# Antibody Fv design against a Reichenbachiella sulfur carrier protein

Target, the sulfur carrier protein from Reichenbachiella: MKVKLNDREIQIHTENNQLIELMKTNQLYHESGIAVAINEEILPRTIWEQYQVQDNDNILIITATQGG

Starting Fv, numbered sequentially along each chain: VH: QVQLVQSGAEVKKPGASVKVSCKASGYTFPRYLFHWVRQAPGQGLEWMGTILYKSGITNYAQKFQGRVSMTRDTSTSTVYMELSSLRYEDTAVYYCARTEYEISRERLYVYYTENQYWGQGTLVTVSS VL: QSVLTQPASVSGSPGQSITISCTGTSSDVGRYDYLSWYQQHPGKAPKLMIYEVSKRPSGVSSRFSGSKSGNTASLTISGLQAEDEADYYCFSDDFTDPGVFGGGTKLTVL

Computed backbone of the complex, before any changes:
């Protein structure tokens, strides 16, 4: 399947479509200080472990800490 | 101008359930969420949970996990909060609030806007 | 679950300035700038006074300001007026973790 991760196109195996694993593989997973948006909507952390990435998902790993 | 109108006061017995509605009118915005917040008599504000209006994804306070259900009906611009297995200590005013947020793709950053709206509150009384 | 600690009450005279504190931890207040302040008069819904630590919504008096140092956020009200007498709450909501209100502070204007 094909997705965007921080505006970069990535190919993913259907068997390995867990959001958490995608984040770790791309060195974007952190214990805190980040948020995830899927298709322009924030995804709560309580859902991350169970979220399976869908074909054509637009995934943003974004800062949820201090601005400036 | 956004206005949030909640359903009327309710009296329930212990063990029953209550479902409070919150109808939004006015402009739409692509990124907003609804909080449900309650306030028992003489007590402070207590966050119960959040529903993301577009997807319907929810995030509940652990205290209410298993007893609360938040839903929305996009066709009527209405969000709902249902609290089950009611107890005397659930007597409170229940508020809905709508907050707006934005995502900067260029900065990879998320932030709230100044736009926030509150319903008038719904008194739920739990008594025998 | 996080806890935000506020003093139970503060007081001041008309024209003075007062500050209400909201203390959390390095995992919430110290890490995130998603802290807001609400004013609540009896029988009314809360009103947003400050968001993202220090930003003031349109229509909120410039007498209200917010700041943060370490794990403590502060709401400062200058030029106290009788109508400022209300309950004040801090609220932390970082988009991913559960939101939390402080315990509230009753402001009395003498």
């Amino acid at each position: 399947m094909k997705v965007k991760l921080n505006d970069r196109e990535i190919q993913i195996h259907t068997e390995n479509n867990q959001l958490i694993e995608l984040m770790k593989t791309n060195q974007l997973y952190h214990e805190s200080g980040i948020a995830v948006a899927i298709n322009e909507e924030i995804l709560p952390r309580t859902i991350w472990e169970q979220y399976q990435v869908q074909d054509n998902d637009n995934i943003l790993i974004i800062t949820a800490t201090q601005g400036g | 101008q956004v206005q949030l109108v909640q359903s009327g006061a309710e009296v329930k017995k212990p063990g029953a359930s209550v479902k409070v509605s919150c109808k939004a009118s006015g402009y739409t915005f692509p990124r907003y969420l609804f909080h449900w917040v309650r306030q028992a008599p003489g007590q402070g504000l207590e966050w119960m949970g959040t529903i993301l209006y577009k997807s319907g994804i929810t995030n509940y306070a652990q205290k209410f996990q298993g007893r609360v259900s938040m839903t929305r009906d996009t066709s009527t611009s209405t969000v709902y909060m249902e609290l089950s297995s009611l107890r005397y200590e659930d007597t409170a005013v229940y508020y809905c609030a709508r907050t707006e947020y934005e995502i900067s793709r260029e900065r990879l950053y998320v932030y709230y806007t100044e736009n926030q709206y509150w319903g008038q509150g719904t008194l739920v009384t739990v008594s025998s | 679950q996080s806890v935000l600690t506020q003093p139970a009450s503060v007081s001041g005279s008309p024209g003075q300035s007062i500050t209400i504190s909201c203390t959390g931890t390095s995992s919430d207040v110290g890490r995130y700038d998603y802290l807001s302040w609400y004013q609540q008069h009896p029988g009314k819904a809360p009103k947003l006074m400050i968001y993202e630590v220090s930003k003031r919504p349109s229509g909120v008096s410039s007498r209200f300001s917010g700041s943060k140092s370490g794990n403590t956020a502060s709401l400062t009200i200058s030029g106290l007026q009788a109508e400022d007498e209300a309950d004040y709450y801090c609220f932390s909501d970082d988009f991913t973790d559960p939101g939390v209100f402080g315990g509230g502070t009753k402001l009395t204007v003498l």

Every structure and binding outcome here was computed, and none was measured.

## CDR-H3 and target D7 and E40

In the first trial, heavy T58->L, R105->S and V110->T appeared to leave the modelled binder far worse at binding. No reliable pose emerged. Heavy R105 had formed salt bridges with target D7 and E40, and heavy V110 had packed against target I42 and I62, so lost charge pairing and a more polar contact were both plausible causes.

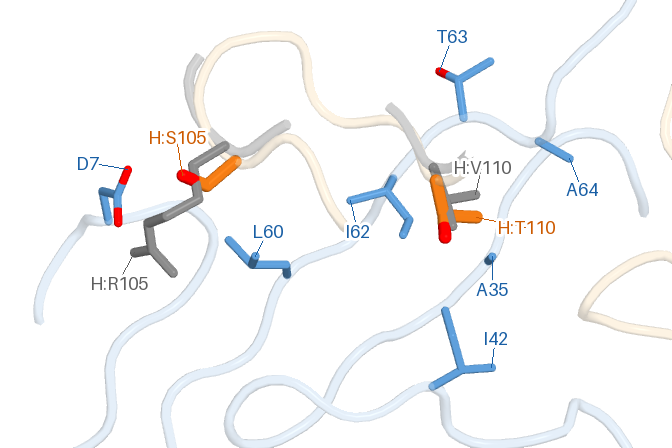
Heavy V110->T and R105->S near target D7, I42 and I62, with old side chains gray, new ones orange and target residues blue. Each close-up shows one of several predicted models, with close polar atoms joined by dashes; the text goes by what most predictions agree on, which may be fewer bonds.

For heavy R105->L with light Y34->W and D94->V, the predicted outcome was a loss of affinity. The leucine still lay against target L60 but could form neither salt bridge. A new hydrogen bond from light W34 to target T65 apparently did not compensate.

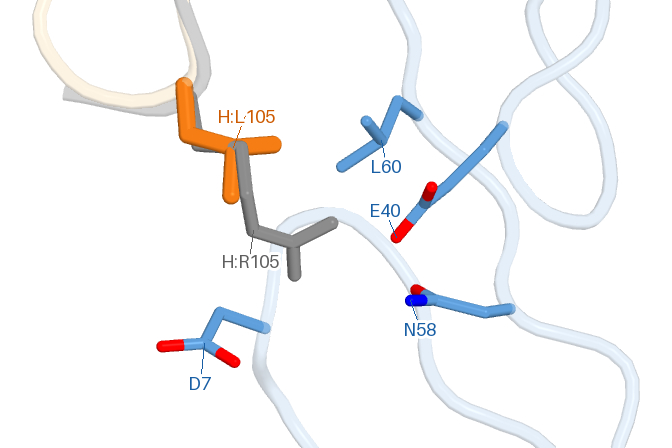
Heavy R105->L near target D7, E40 and L60.

## The light-chain loops and the target's C-terminal tail

Swapped into the starting design, light Y34->F, T96->Q and G99->P greatly boosted predicted binding, and this variant became the running best. Light T96 had rested on target A35. The longer glutamine packed against target G33 and A64 and hydrogen-bonded to the G33 backbone and to R45, with which it also paired backbone to backbone. Light F34 added packing on target T65, while light P99 made no lasting contact. The glutamine offered the likeliest explanation, although it was not tested alone.

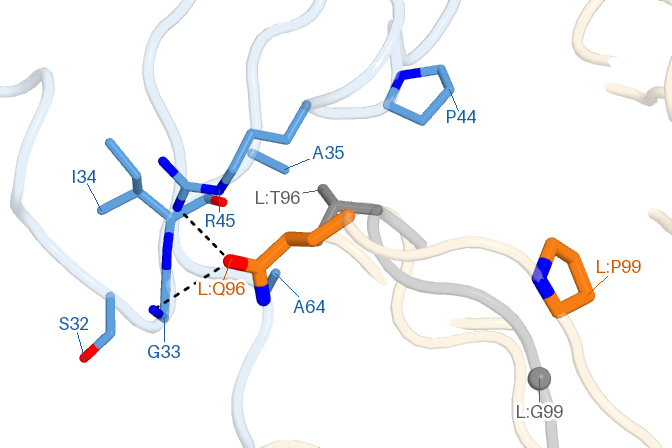
Light T96->Q and G99->P near target G33, A35, R45 and A64.

With heavy Y109->F and light D28->F and G30->A, modelled association was on par with the running best. Heavy F109 kept the contact with target T63 and exchanged Q66 for G67 and G68, suggesting that the hydroxyl was dispensable. Both light positions had only grazed the target.

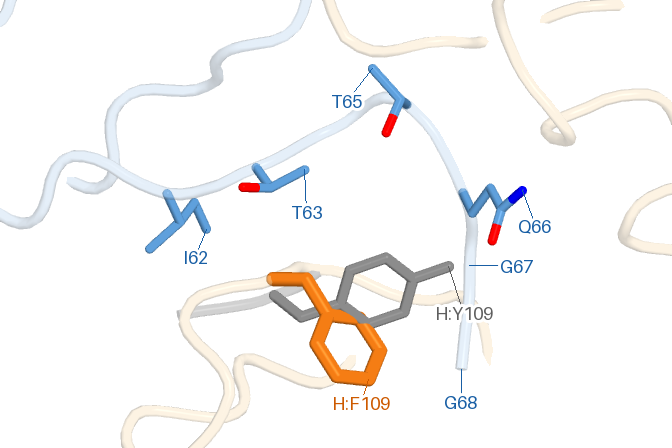
Heavy Y109->F near target T63 and Q66 to G68.

## The heavy-chain loops and target E40 to P44

When heavy L52->I and Y101->I and light D33->L were made, predicted recognition deteriorated. In CDR-H2, position 52 moved from target E41 and L43 to I42. Heavy I101 still packed on target I42 but lacked the tyrosine's hydrogen bond to the E40 backbone, and light position 33 lost target Q66.

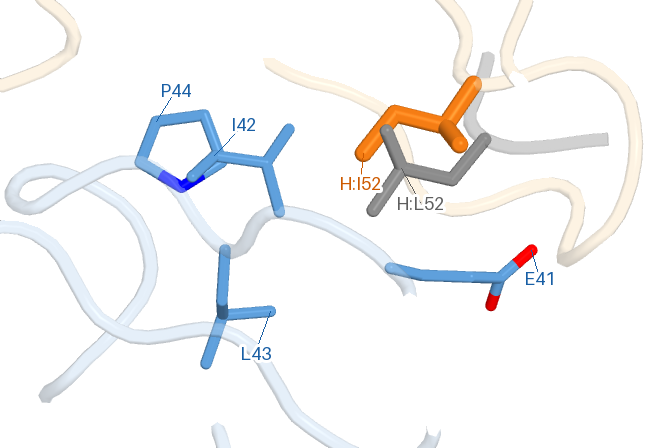
Heavy L52->I near target E41, I42 and L43.

The computed interaction suffered in the variant carrying heavy L52->I and I103->V and light D28->P. Heavy I103 had spanned target E40, I42 and I62, whereas the shorter valine met only A37. Heavy I52 lay against target E41 and P44, and neighboring heavy S55 lost its hydrogen bond to E41. Even conservative exchanges thus seemed to disturb the fit.

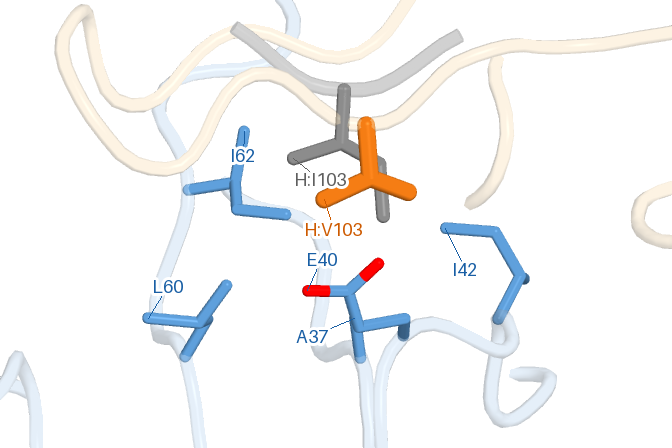
Heavy I103->V near target A37, E40, I42 and I62.

In the model, heavy L52->E, I103->L and Y109->V left the binder much worse at binding. Heavy E52 sat close to target E41, probably repelling it, and heavy K54 lost its backbone hydrogen bond there. Heavy L103 reached target A37 and E40 but neither I42 nor I62, and heavy V109 traded target T63 and Q66 for T65.

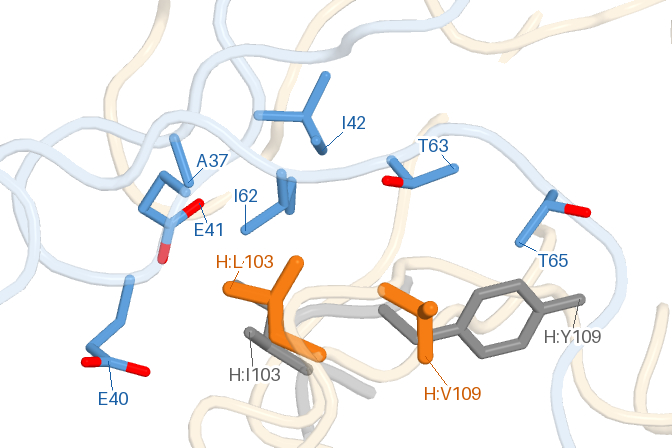
Heavy I103->L and Y109->V near target A37, E40, I42 and T65.

Heavy I103->D and R105->Y with light D33->L brought a large predicted loss of affinity. Without a dependable pose, the new contacts were unknown. The mutations put a carboxylate where isoleucine had touched target E40 and removed the arginine that paired with that acid, a presumably unfavorable combination.

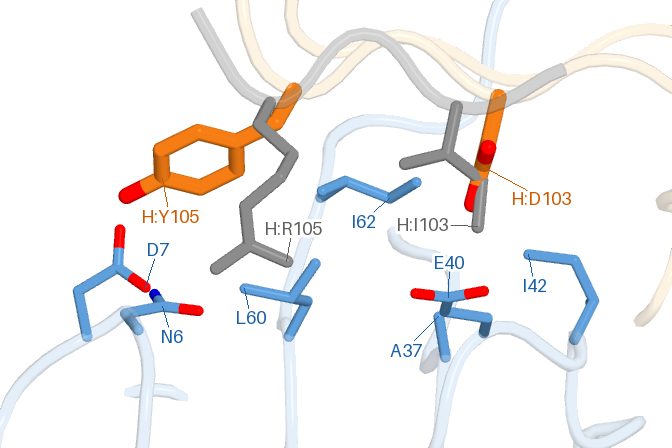
Heavy I103->D and R105->Y near target D7, E40 and I42.

## CDR-H3, the light chain and target I62 to G68

Introduced into the running best, heavy V110->L with light F34->A and Q96->A impaired predicted binding. Light A96 retained the backbone pairing with target R45 but none of the glutamine's other contacts. Light A34 no longer reached target A64 or T65. Heavy L110 kept target I42 and I62 but lost A64 and the backbone bond to T63.

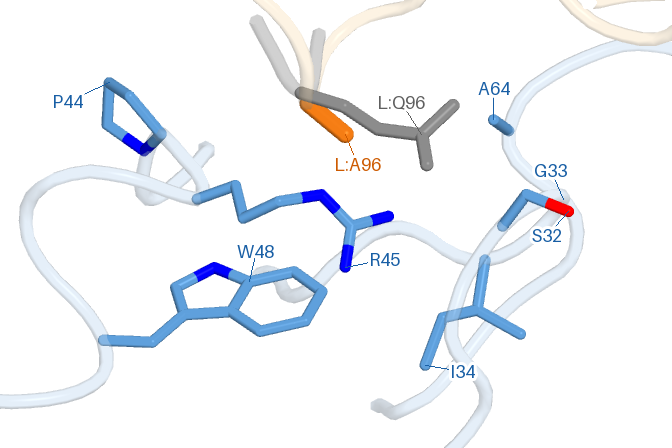
Light Q96->A near target G33, R45 and A64.

For the binder carrying heavy Y109->S and light D28->Q and D33->Y, computed association roughly matched the running best. The serine only brushed the target, and light Y33 packed on target T65 instead of Q66. Heavy Y111 and light F34 picked up target G67, perhaps offsetting the lost ring.

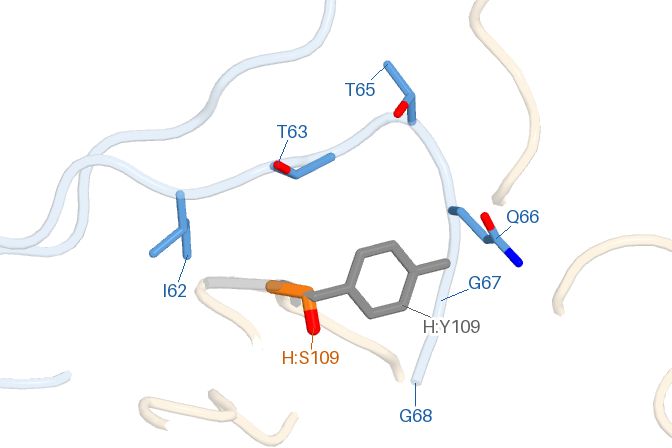
Heavy Y109->S near target T63, Q66 and G67.

Once heavy Y109->S was combined with light F34->A and D94->P, predicted recognition improved, giving a new running best. Both rings gave up their packing on the target's tail, and the proline made no stable contact. The pose shifted, with new backbone-to-backbone hydrogen bonds from heavy L108 to target A64 and from heavy V110 to target G67. Removing both rings may have let the tail lie along CDR-H3, since neither truncation had brought a gain in its earlier combination. The proline's share remained unresolved.

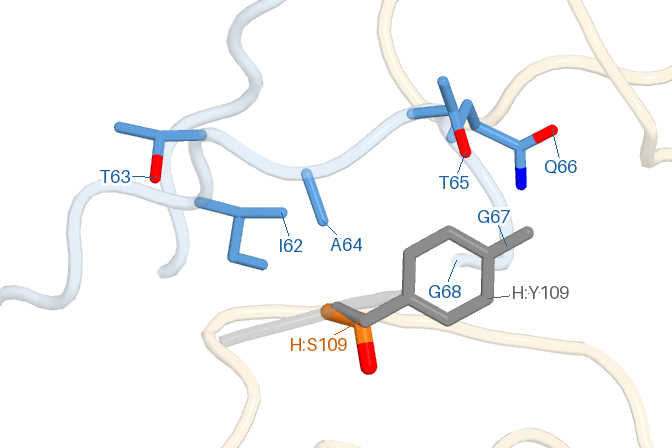
Heavy Y109->S near target A64, Q66 and G67.

The modelled interaction suffered severely with heavy S109->Y and light D33->E and A34->G. The restored tyrosine and light E33 both packed on target Q66, while light G34 made no contact. The pose moved again and both new backbone bonds disappeared, consistent with a ring obstructing that arrangement of the tail.

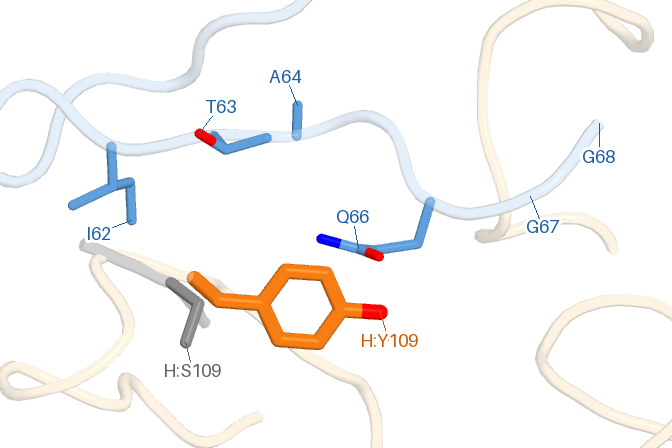
Heavy S109->Y near target A64, Q66 and G67.

Heavy L108->I with light Y32->F and D97->M appeared to leave the binder far worse in the model. In a shifted pose, heavy I108 packed broadly on target G33, I34 and I62 to A64, but without the leucine's backbone bonds to T63 and A64. Light F32 lost target Q66, light M97 could not keep the salt bridge to target R45, and heavy R105 released target D7. Wider packing seemed a poor substitute for these polar contacts.

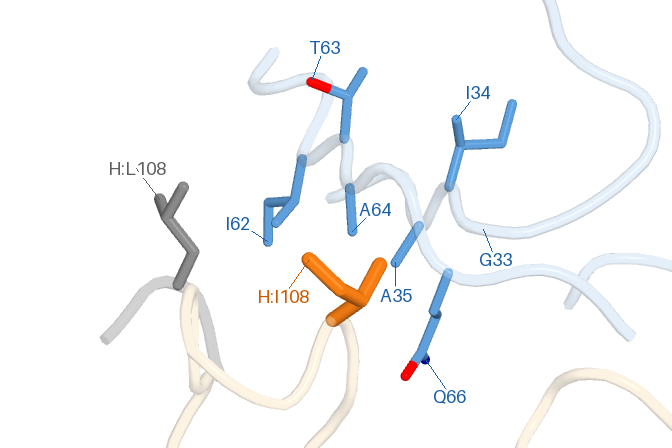
Heavy L108->I near target G33, I34 and I62 to A64, with the old binder laid onto the new pose.

For heavy T58->V and L108->F with light D33->S, the prediction was a steep loss of affinity. Heavy F108 packed on target I62 instead of L60 and kept only the T63 backbone bond, while heavy V110 lost its bond to target G67. The other two positions stayed peripheral, suggesting that the ring disturbed the backbone pairing.

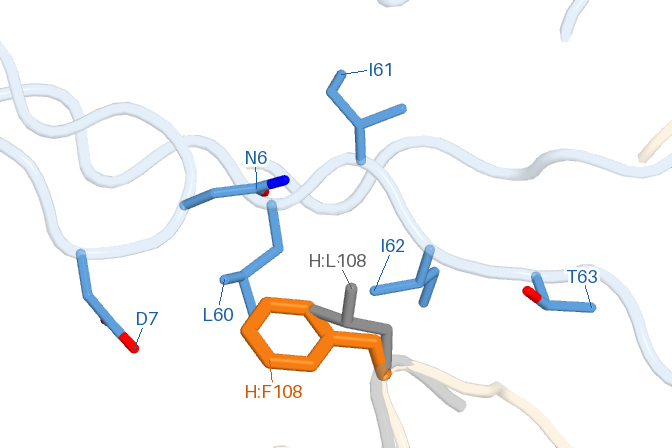
Heavy L108->F near target L60, I62 and T63.

Placed in the running best, heavy T58->L and S109->R with light A34->V sharply impaired predicted binding. Heavy R109 packed on target G67, but the backbone bonds to target A64 and G67 were lost again, possibly through crowding. Heavy L58 still only skimmed target I47, and light V34 made no lasting contact.

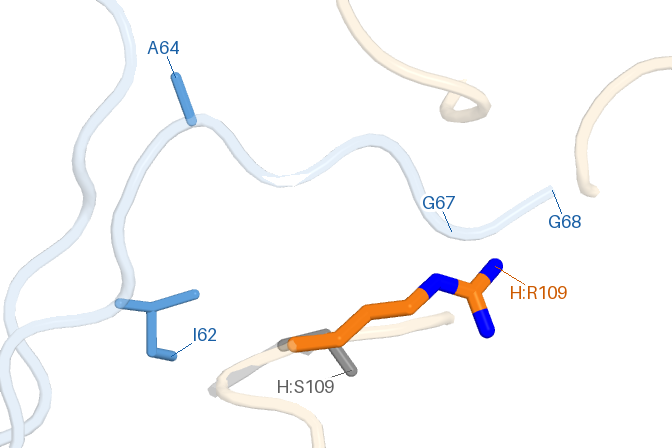
Heavy S109->R near target A64 and G67.

## The interface as a whole

The best design carried heavy Y109->S and light Y34->A, D94->P, T96->Q and G99->P. It had a confidently modelled interface and was predicted to bind far better than the start.

Final sequence: VH: QVQLVQSGAEVKKPGASVKVSCKASGYTFPRYLFHWVRQAPGQGLEWMGTILYKSGITNYAQKFQGRVSMTRDTSTSTVYMELSSLRYEDTAVYYCARTEYEISRERLSVYYTENQYWGQGTLVTVSS VL: QSVLTQPASVSGSPGQSITISCTGTSSDVGRYDALSWYQQHPGKAPKLMIYEVSKRPSGVSSRFSGSKSGNTASLTISGLQAEDEADYYCFSDPFQDPPVFGGGTKLTVL

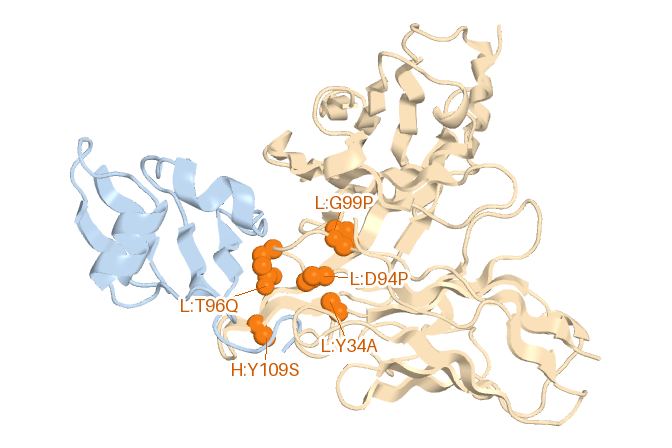
The final complex, with the target pale blue, the binder pale orange and side chains differing from the start as orange spheres.

Because mutations were always combined, preferences at single positions remained inferences. The predictions favored positive charge facing the target's acids, with heavy R105 at D7 and heavy R31 at E40. They also favored hydrogen bonds from heavy Y53 to S55 to target E41, and from heavy Y101 to the target E40 backbone. Hydrophobic contacts needed particular shapes: leucine at heavy 52 and 108, isoleucine at heavy 103, and valine at heavy 110, which covered target I42 alongside light F95. Near target A35 and R45, the models favored glutamine at light 96 and a salt bridge from light D97.

The target's tail appeared best held through backbone bonds to heavy L108 and V110, with small side chains at both heavy 109 and light 34 leaving room. The predictions argued against restoring bulk there, placing acids beside target E40 or E41, and trading salt bridges or backbone bonds for extra packing.